The starting design is a helical minibinder of 66 residues, and its target is a pyridoxamine 5'-phosphate oxidase-related FMN-binding protein from Desulfonatronovibrionaceae, possibly just one domain of it.

Target sequence: MLETIKEIIHQNDLAVLATSHEDRPHCSLMAYVPDSDCTRIYLLTLKDSRKFANISRNPYVSLLVDTRDPHEPRKDYKALTISGTCAPADTTEQEKLRQDMVKQHPQLKELADKPDCVLLVVNINSFLLLDGVSTAHYIELDDQTAR

Starting binder sequence: MSEEERQKAEVKALIEELKEAIKGDGDKEFARKAEEVIDYWEKNGYDKGLVKEARDLLIAYAQAYF

Co-folded model of the target and the binder:
Amino acid sequence: MLETIKEIIHQNDLAVLATSHEDRPHCSLMAYVPDSDCTRIYLLTLKDSRKFANISRNPYVSLLVDTRDPHEPRKDYKALTISGTCAPADTTEQEKLRQDMVKQHPQLKELADKPDCVLLVVNINSFLLLDGVSTAHYIELDDQTAR
Amino acid sequence: MSEEERQKAEVKALIEELKEAIKGDGDKEFARKAEEVIDYWEKNGYDKGLVKEARDLLIAYAQAYF
């Protein structure tokens, strides 16, 4: 099951990031890059963005990766919820990770070049995979790995 | 100039405009209009590679500012 989840993460390039402040949620569509073990997700934004303001006050986030394609049967849709905490990457990692993100997502070059760009790291706590209508799989990671 | 060349020039112009918009400030009305034009191009068979590039830049614009 974890292999299926990692496959979904690697085969997709966009996720909806959910952040919140004072019970007010905010969703934004984000290009992302996972680390090799799918324990972290990397994102880019600007320090003035609402999502950055939210995580500075409340680090708990979710990412939704869905596989919807209007040309495919709805029974084949998968929805992956990734739960974790989000913070800016350490300064020692930022340049390398920004370069890796632009290599995988060339459309991010202009964003990555802005002086107020910040690279965000989502440290993954858990996955919830909804597979079709009736099947759900829940996995907790890492110090708390479900197995 | 062929119709295909004209269509590609239109998409390339928005691509450059999106790159410049990313350097500026967030503007939701610009993003909405760009999305409408990109949706039209996808429905009307414009060059898929260029249209995808424009949409990816629009998404980068939105993730930067919104």

All structures and outcomes described here come from computation, and none is an experimental measurement.

The binder uses its first and third helices. On helix 1, K19, I22 and K23 rest against target E110, I22 also meets target L111, and the backbone of residues 22 to 24 hydrogen bonds to target K114. On helix 3, D56, L57 and A60 surround target Q107, while I59 lies against L14 and L29 in the target's strands.

Binder Q63 touches target M30 and hydrogen bonds to the backbone of target A31 and L44, and its own backbone bonds to target T45 and K51. Binder A64 sits against target L46 and L111. Binder Y65 contacts L46 and hydrogen bonds to K114, and the backbone of the terminal F66 bonds to target H26. Each variant is compared with the parent sequence, meaning the best design up to that point.

L57Y gives a predicted gain. Leucine and tyrosine both lie against target Q107, so this helix 3 position keeps its partner. The ring may offer the glutamine a broader surface, with a hydroxyl that suits polar surroundings. Y57 enters the parent sequence.

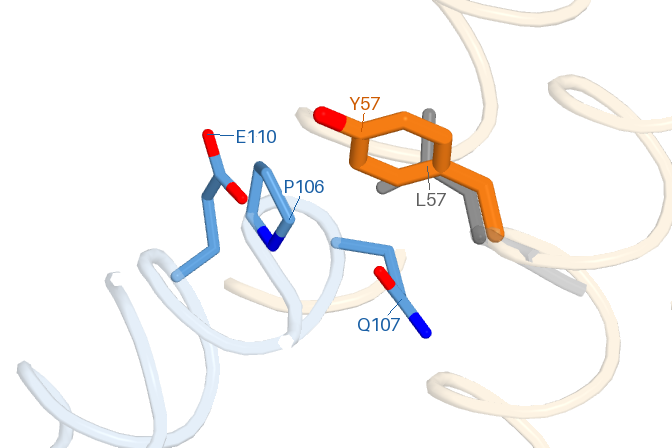
L57Y beside target P106, Q107 and E110, with the old side chain gray, the new one orange and target residues blue. The close-ups each come from a single predicted structure, whose polar contacts are dashed; the discussion ignores those that don't recur across predictions.

With D56E+A60R+A64Q, predicted affinity falls sharply. In the parent, D56 and A60 contact target Q107, and A64 touches L46 and L111 while sharing a backbone hydrogen bond with L46. The variant cannot be placed reliably on the target. Long polar side chains may not fit where the alanines sit, but the three replacements cannot be judged separately.

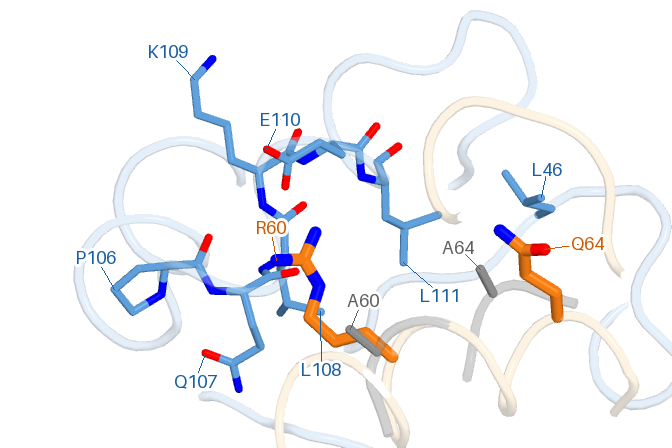
A64Q and A60R overlaid on the parent's pose, near target L46 and P106 through L111.

Q63F is strongly disfavored by the calculation. The glutamine amide bonds to the backbone of target A31 and L44, which a phenyl ring cannot do, and no dependable binding pose emerges. Losing those bonds while adding bulk is the likely cause.

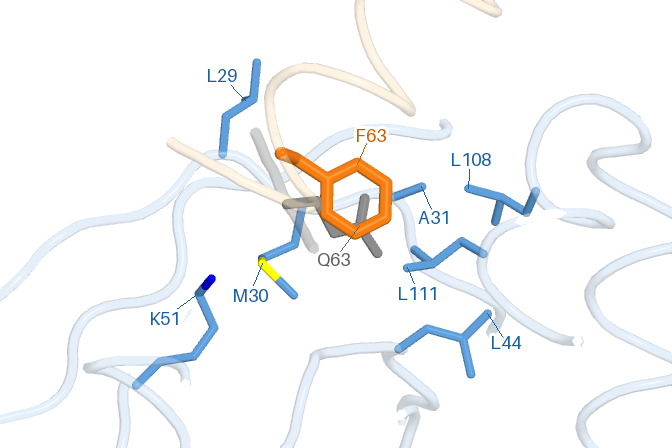
Q63F among target L29, M30, A31, L44, K51, L108 and L111.

A64I brings a large predicted loss. Isoleucine still touches target L46, but loses the backbone bond to it and the contact with L111. Neighboring binder Q63 picks up L111 yet gives up its bonds to A31, T45 and K51, and a new salt bridge from binder K52 to target D13 does not compensate. The branched side chain probably pushes the helix end off its seat.

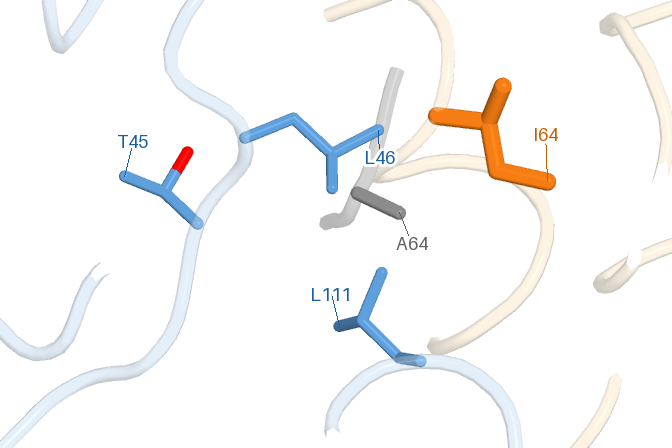
A64I next to target T45, L46 and L111.

For Q63N, the calculation returns a large loss. Asparagine keeps the contact with target M30 and the bonds from its own backbone to T45 and K51, but its side chain does not bond to A31 or L44. The same amide, one methylene shorter, apparently cannot reach them. A conservative replacement can be costly when distance matters.

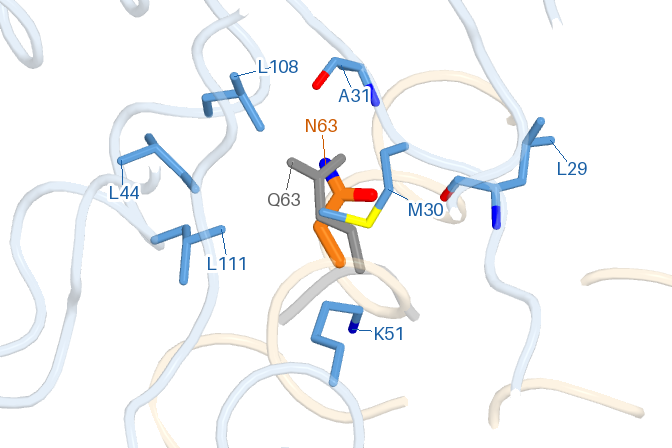
Q63N with target L29, M30, A31, L44, K51, L108 and L111.

A60L lowers predicted affinity greatly. Alanine fits against target Q107, whereas leucine leaves the binder without a trustworthy pose. The gap between the two helices may be too narrow for it.

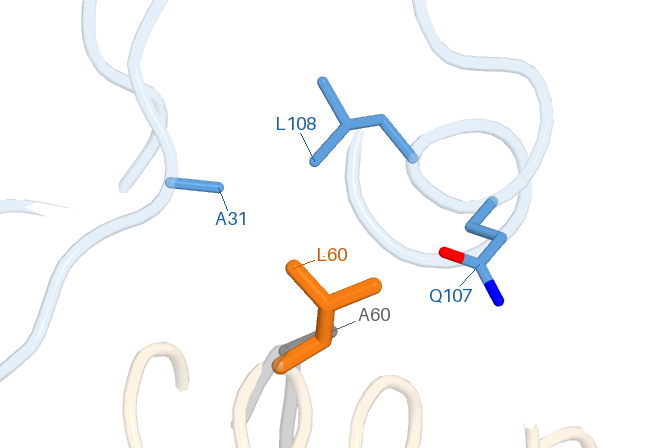
A60L near target A31, Q107 and L108.

A60Y is heavily disfavored by the calculation. Exchanging the methyl group beside target Q107 for an aromatic ring again leaves the placement uncertain. Tyrosine suits position 57, so the difference is probably the room available on each side of Q107.

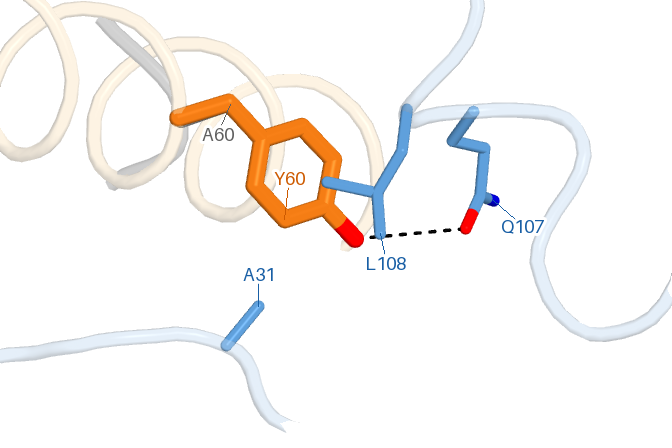
A60Y near target A31, Q107 and L108.

Q63Y produces a large predicted loss. No convincing complex is modelled once the amide that bonds to target A31 and L44 is gone. Tyrosine has a hydrogen bonding group, but presumably holds it in the wrong place, at the end of a rigid ring.

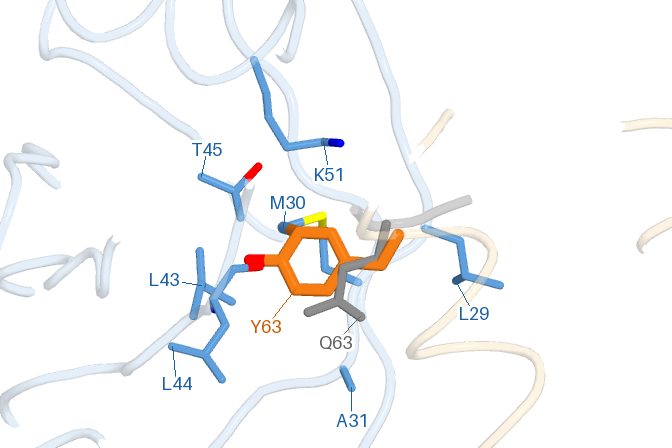
Q63Y among target L29, M30, A31, L43, L44, T45 and K51.

Predicted affinity falls with A64V. Valine only grazes target L46, without alanine's backbone bond or its contact with L111. Binder Q63 gains L111 but loses its bonds to A31 and T45, and binder A60 parts from Q107. The damage is milder than with isoleucine, consistent with crowding that grows with side chain size.

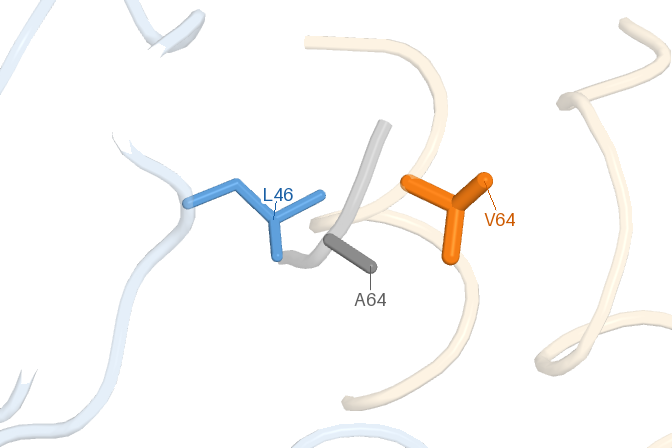
A64V beside target L46, with the parent binder overlaid on the variant's pose.

F66Y is favored by the calculation. The terminal residue trades its backbone bond to target H26 for backbone bonds to R50 and K51. The added hydroxyl has no identified partner, so it may act indirectly, by changing how the chain end lies. Y66 joins Y57 in the parent sequence.

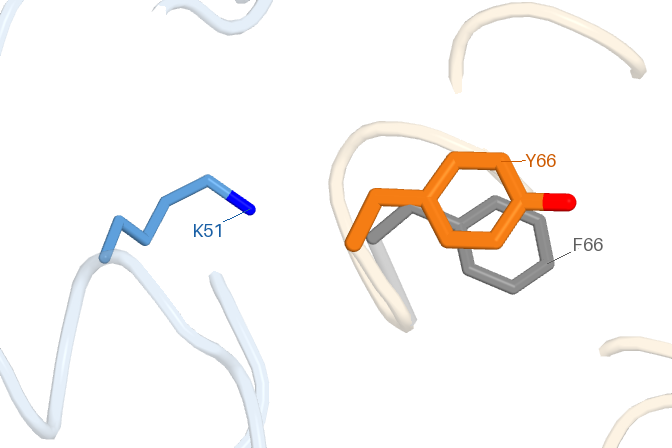
F66Y next to target K51.

A60V results in a predicted loss. Valine keeps the contact with target Q107 and also reaches L108 and L111, so touching more residues does not guarantee a better design. It may wedge the surfaces apart, and its branching near the backbone suits a helix less well than alanine does.

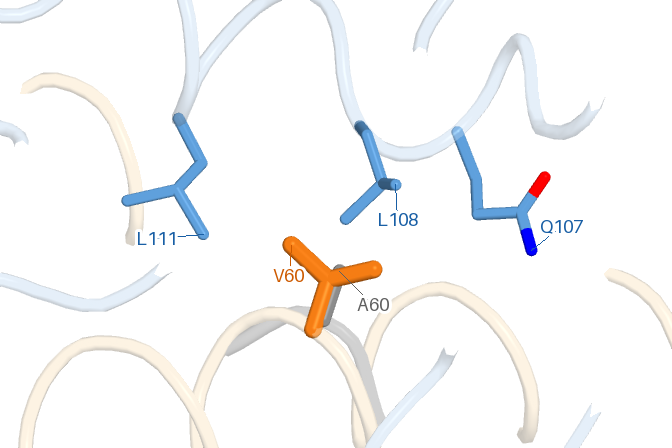
A60V against target Q107, L108 and L111.

I22D+Q63E+A64L sends predicted affinity far down, and the binder has no reliable placement. Aspartate puts a negative charge where I22 meets target E110 and L111. Glutamate lacks the hydrogen bond donor of Q63, and leucine adds bulk where A64 meets L46. Each is a plausible cause, and this variant does not distinguish them.

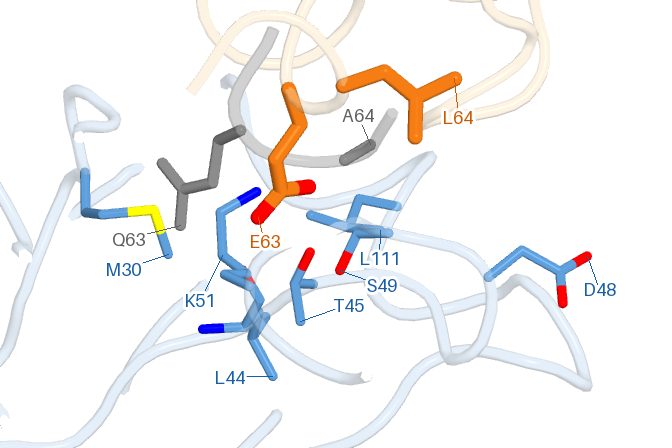
Q63E and A64L overlaid on the parent's pose, with target M30, L44, T45, D48, S49, K51 and L111.

The calculation strongly disfavors K23E+K52Q+A60G. E23 keeps its backbone bond to target K114 but sets a negative charge against E110. On helix 3, Q52 loses the lysine's faint contact with target D13, and G60 only brushes Q107, L108 and L111. Charge repulsion and looser packing could both contribute.

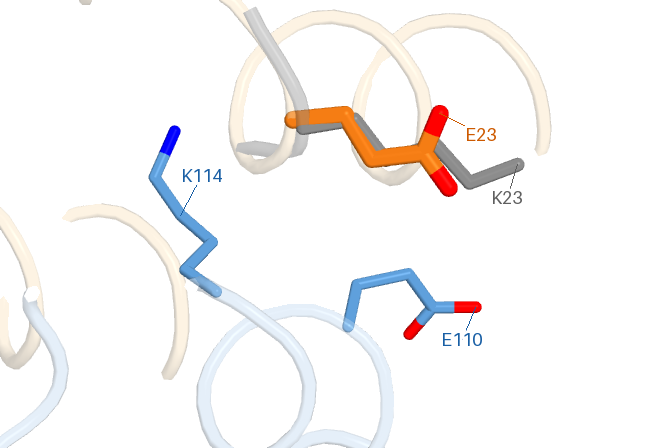
K23E with target E110 and K114.

G24K+A64G+Y66F yields a predicted gain. K24 only skims target K114, where glycine made a backbone bond. G64 keeps its backbone bond to L46 but gives up the bond to T45 and alanine's packing with L46 and L111. F66 returns to bonding with H26. Binder I22 also loses its bond to K114, and binder K23 its contact with E110.

These mostly lost contacts do not explain the improvement. Glycine might relieve crowding at position 64, but no replacement is isolated here. All three are carried forward, so the parent sequence now differs from the start by G24K+A64G+L57Y.

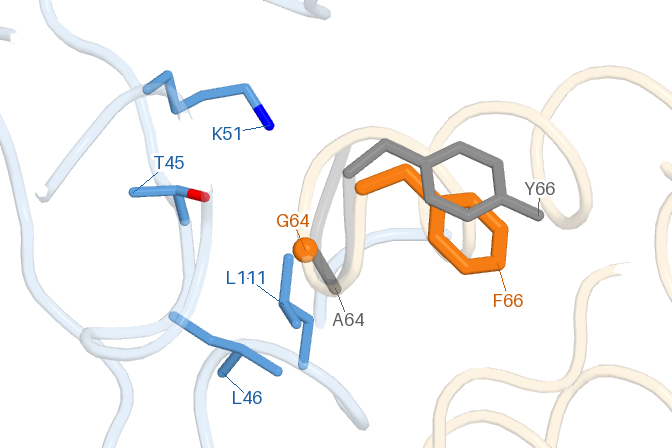
A64G and Y66F with target T45, L46, K51 and L111.

With Y57V, predicted affinity falls. Valine hardly reaches target Q107, which tyrosine covers, and the return of binder I22's backbone bond to K114 does not make up for it. The ranking of tyrosine above both leucine and valine suggests that this position benefits from a broad side chain.

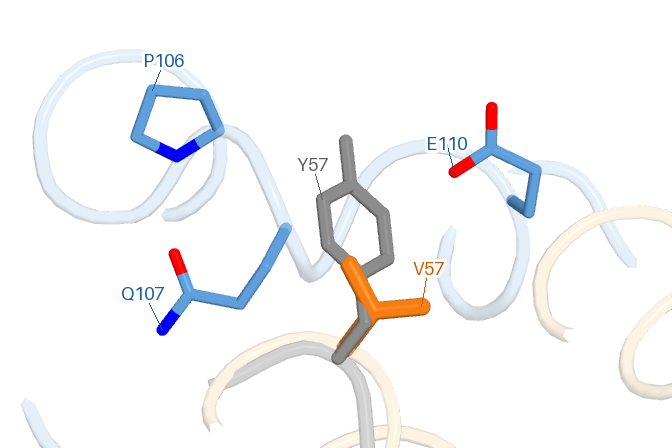
Y57V beside target P106, Q107 and E110.

K23H causes a large predicted loss, leaving the binding pose unresolved. In the parent, K23 holds target K114 through its backbone, which histidine could also do, so the contacts give no clear reason. Lysine's positive charge near target E110, or its greater liking for helices, may matter.

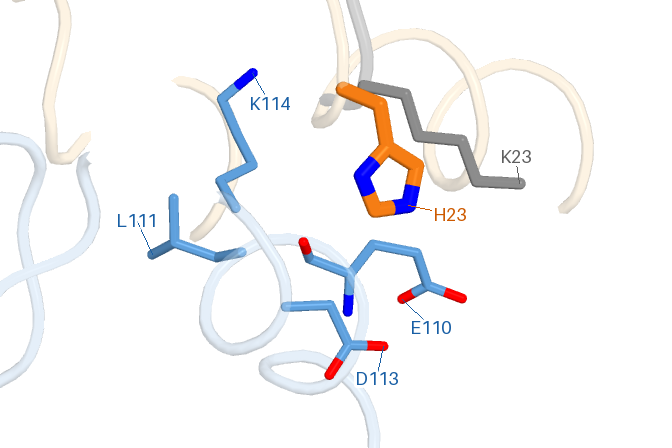
K23H overlaid on the parent's pose, near target E110, L111, D113 and K114.

D56I+I59V+Q63Y is disfavored by a wide margin in the calculation, with no credible pose. The replacements alter the contact of D56 with target Q107, shorten the side chain lying on L14 and L29, and remove the Q63 amide. Q63Y alone was similarly damaging in an earlier parent, so little can be concluded about the other two.

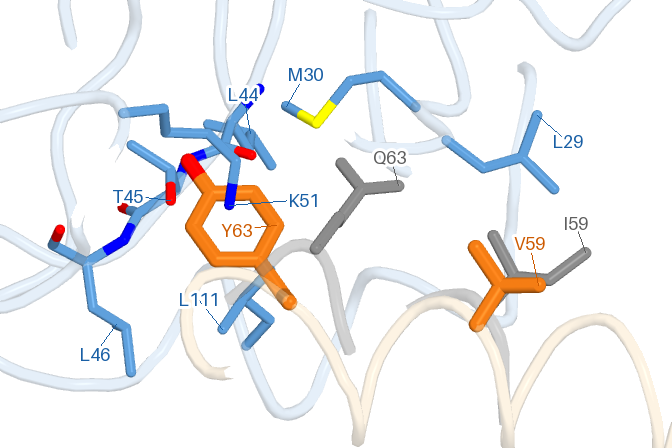
Q63Y and I59V overlaid on the parent's pose, with target L29, M30, L44, T45, L46, K51 and L111.

L14F leaves predicted affinity essentially unchanged. This residue of binder helix 1 makes no consistent contact with the target as either leucine or phenylalanine. Elsewhere, binder Y65 settles against target K114 and F66 gains a backbone bond to R50, without evident benefit. The parent sequence is kept.

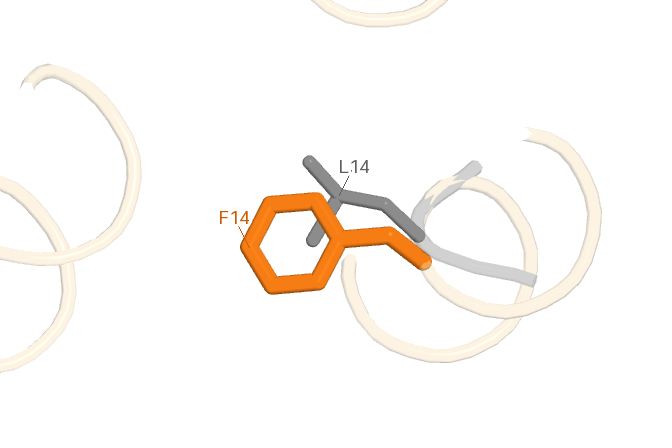
Binder L14F, with no target residue near enough to be drawn.

The best design overall is therefore G24K+L57Y+A64G. The calculation favors it far above the starting design and models its interface with confidence.

Final binder sequence: MSEEERQKAEVKALIEELKEAIKKDGDKEFARKAEEVIDYWEKNGYDKGLVKEARDYLIAYAQGYF

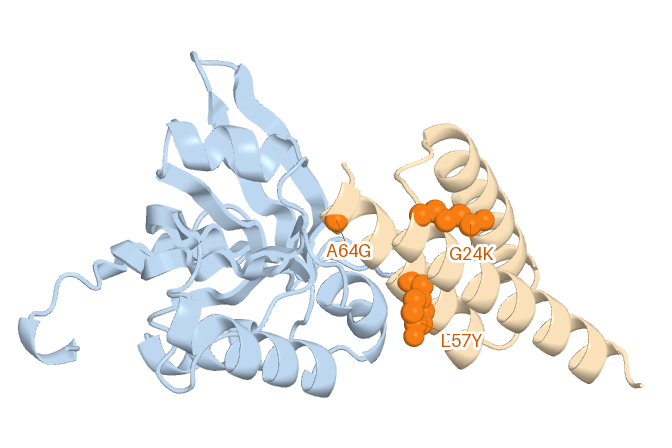
The whole final complex, with the target pale blue, the binder pale orange and side chains that differ from the start as orange spheres.

The predictions favor a binder whose third helix ends close against the target's strands. Position 63 calls for glutamine, whose amide reaches the backbone of target A31 and L44, while shorter or aromatic side chains fare much worse. Position 64 should be glycine or alanine, keeping the backbone bond to target L46. Around target Q107, alanine is preferred at 60 and tyrosine at 57. D56, I59 and Y65 also carry contacts, although none is tested alone, and both phenylalanine and tyrosine at 66 appear in favored designs.

On helix 1, the favored design keeps K19 and I22 against target E110, with I22 also on L111, and lysine at 23, whose backbone bonds to K114. The predictions argue against histidine at 23 and, less certainly, against acidic residues near E110. Above all, they disfavor replacing Q63 or adding bulk at positions 60 and 64.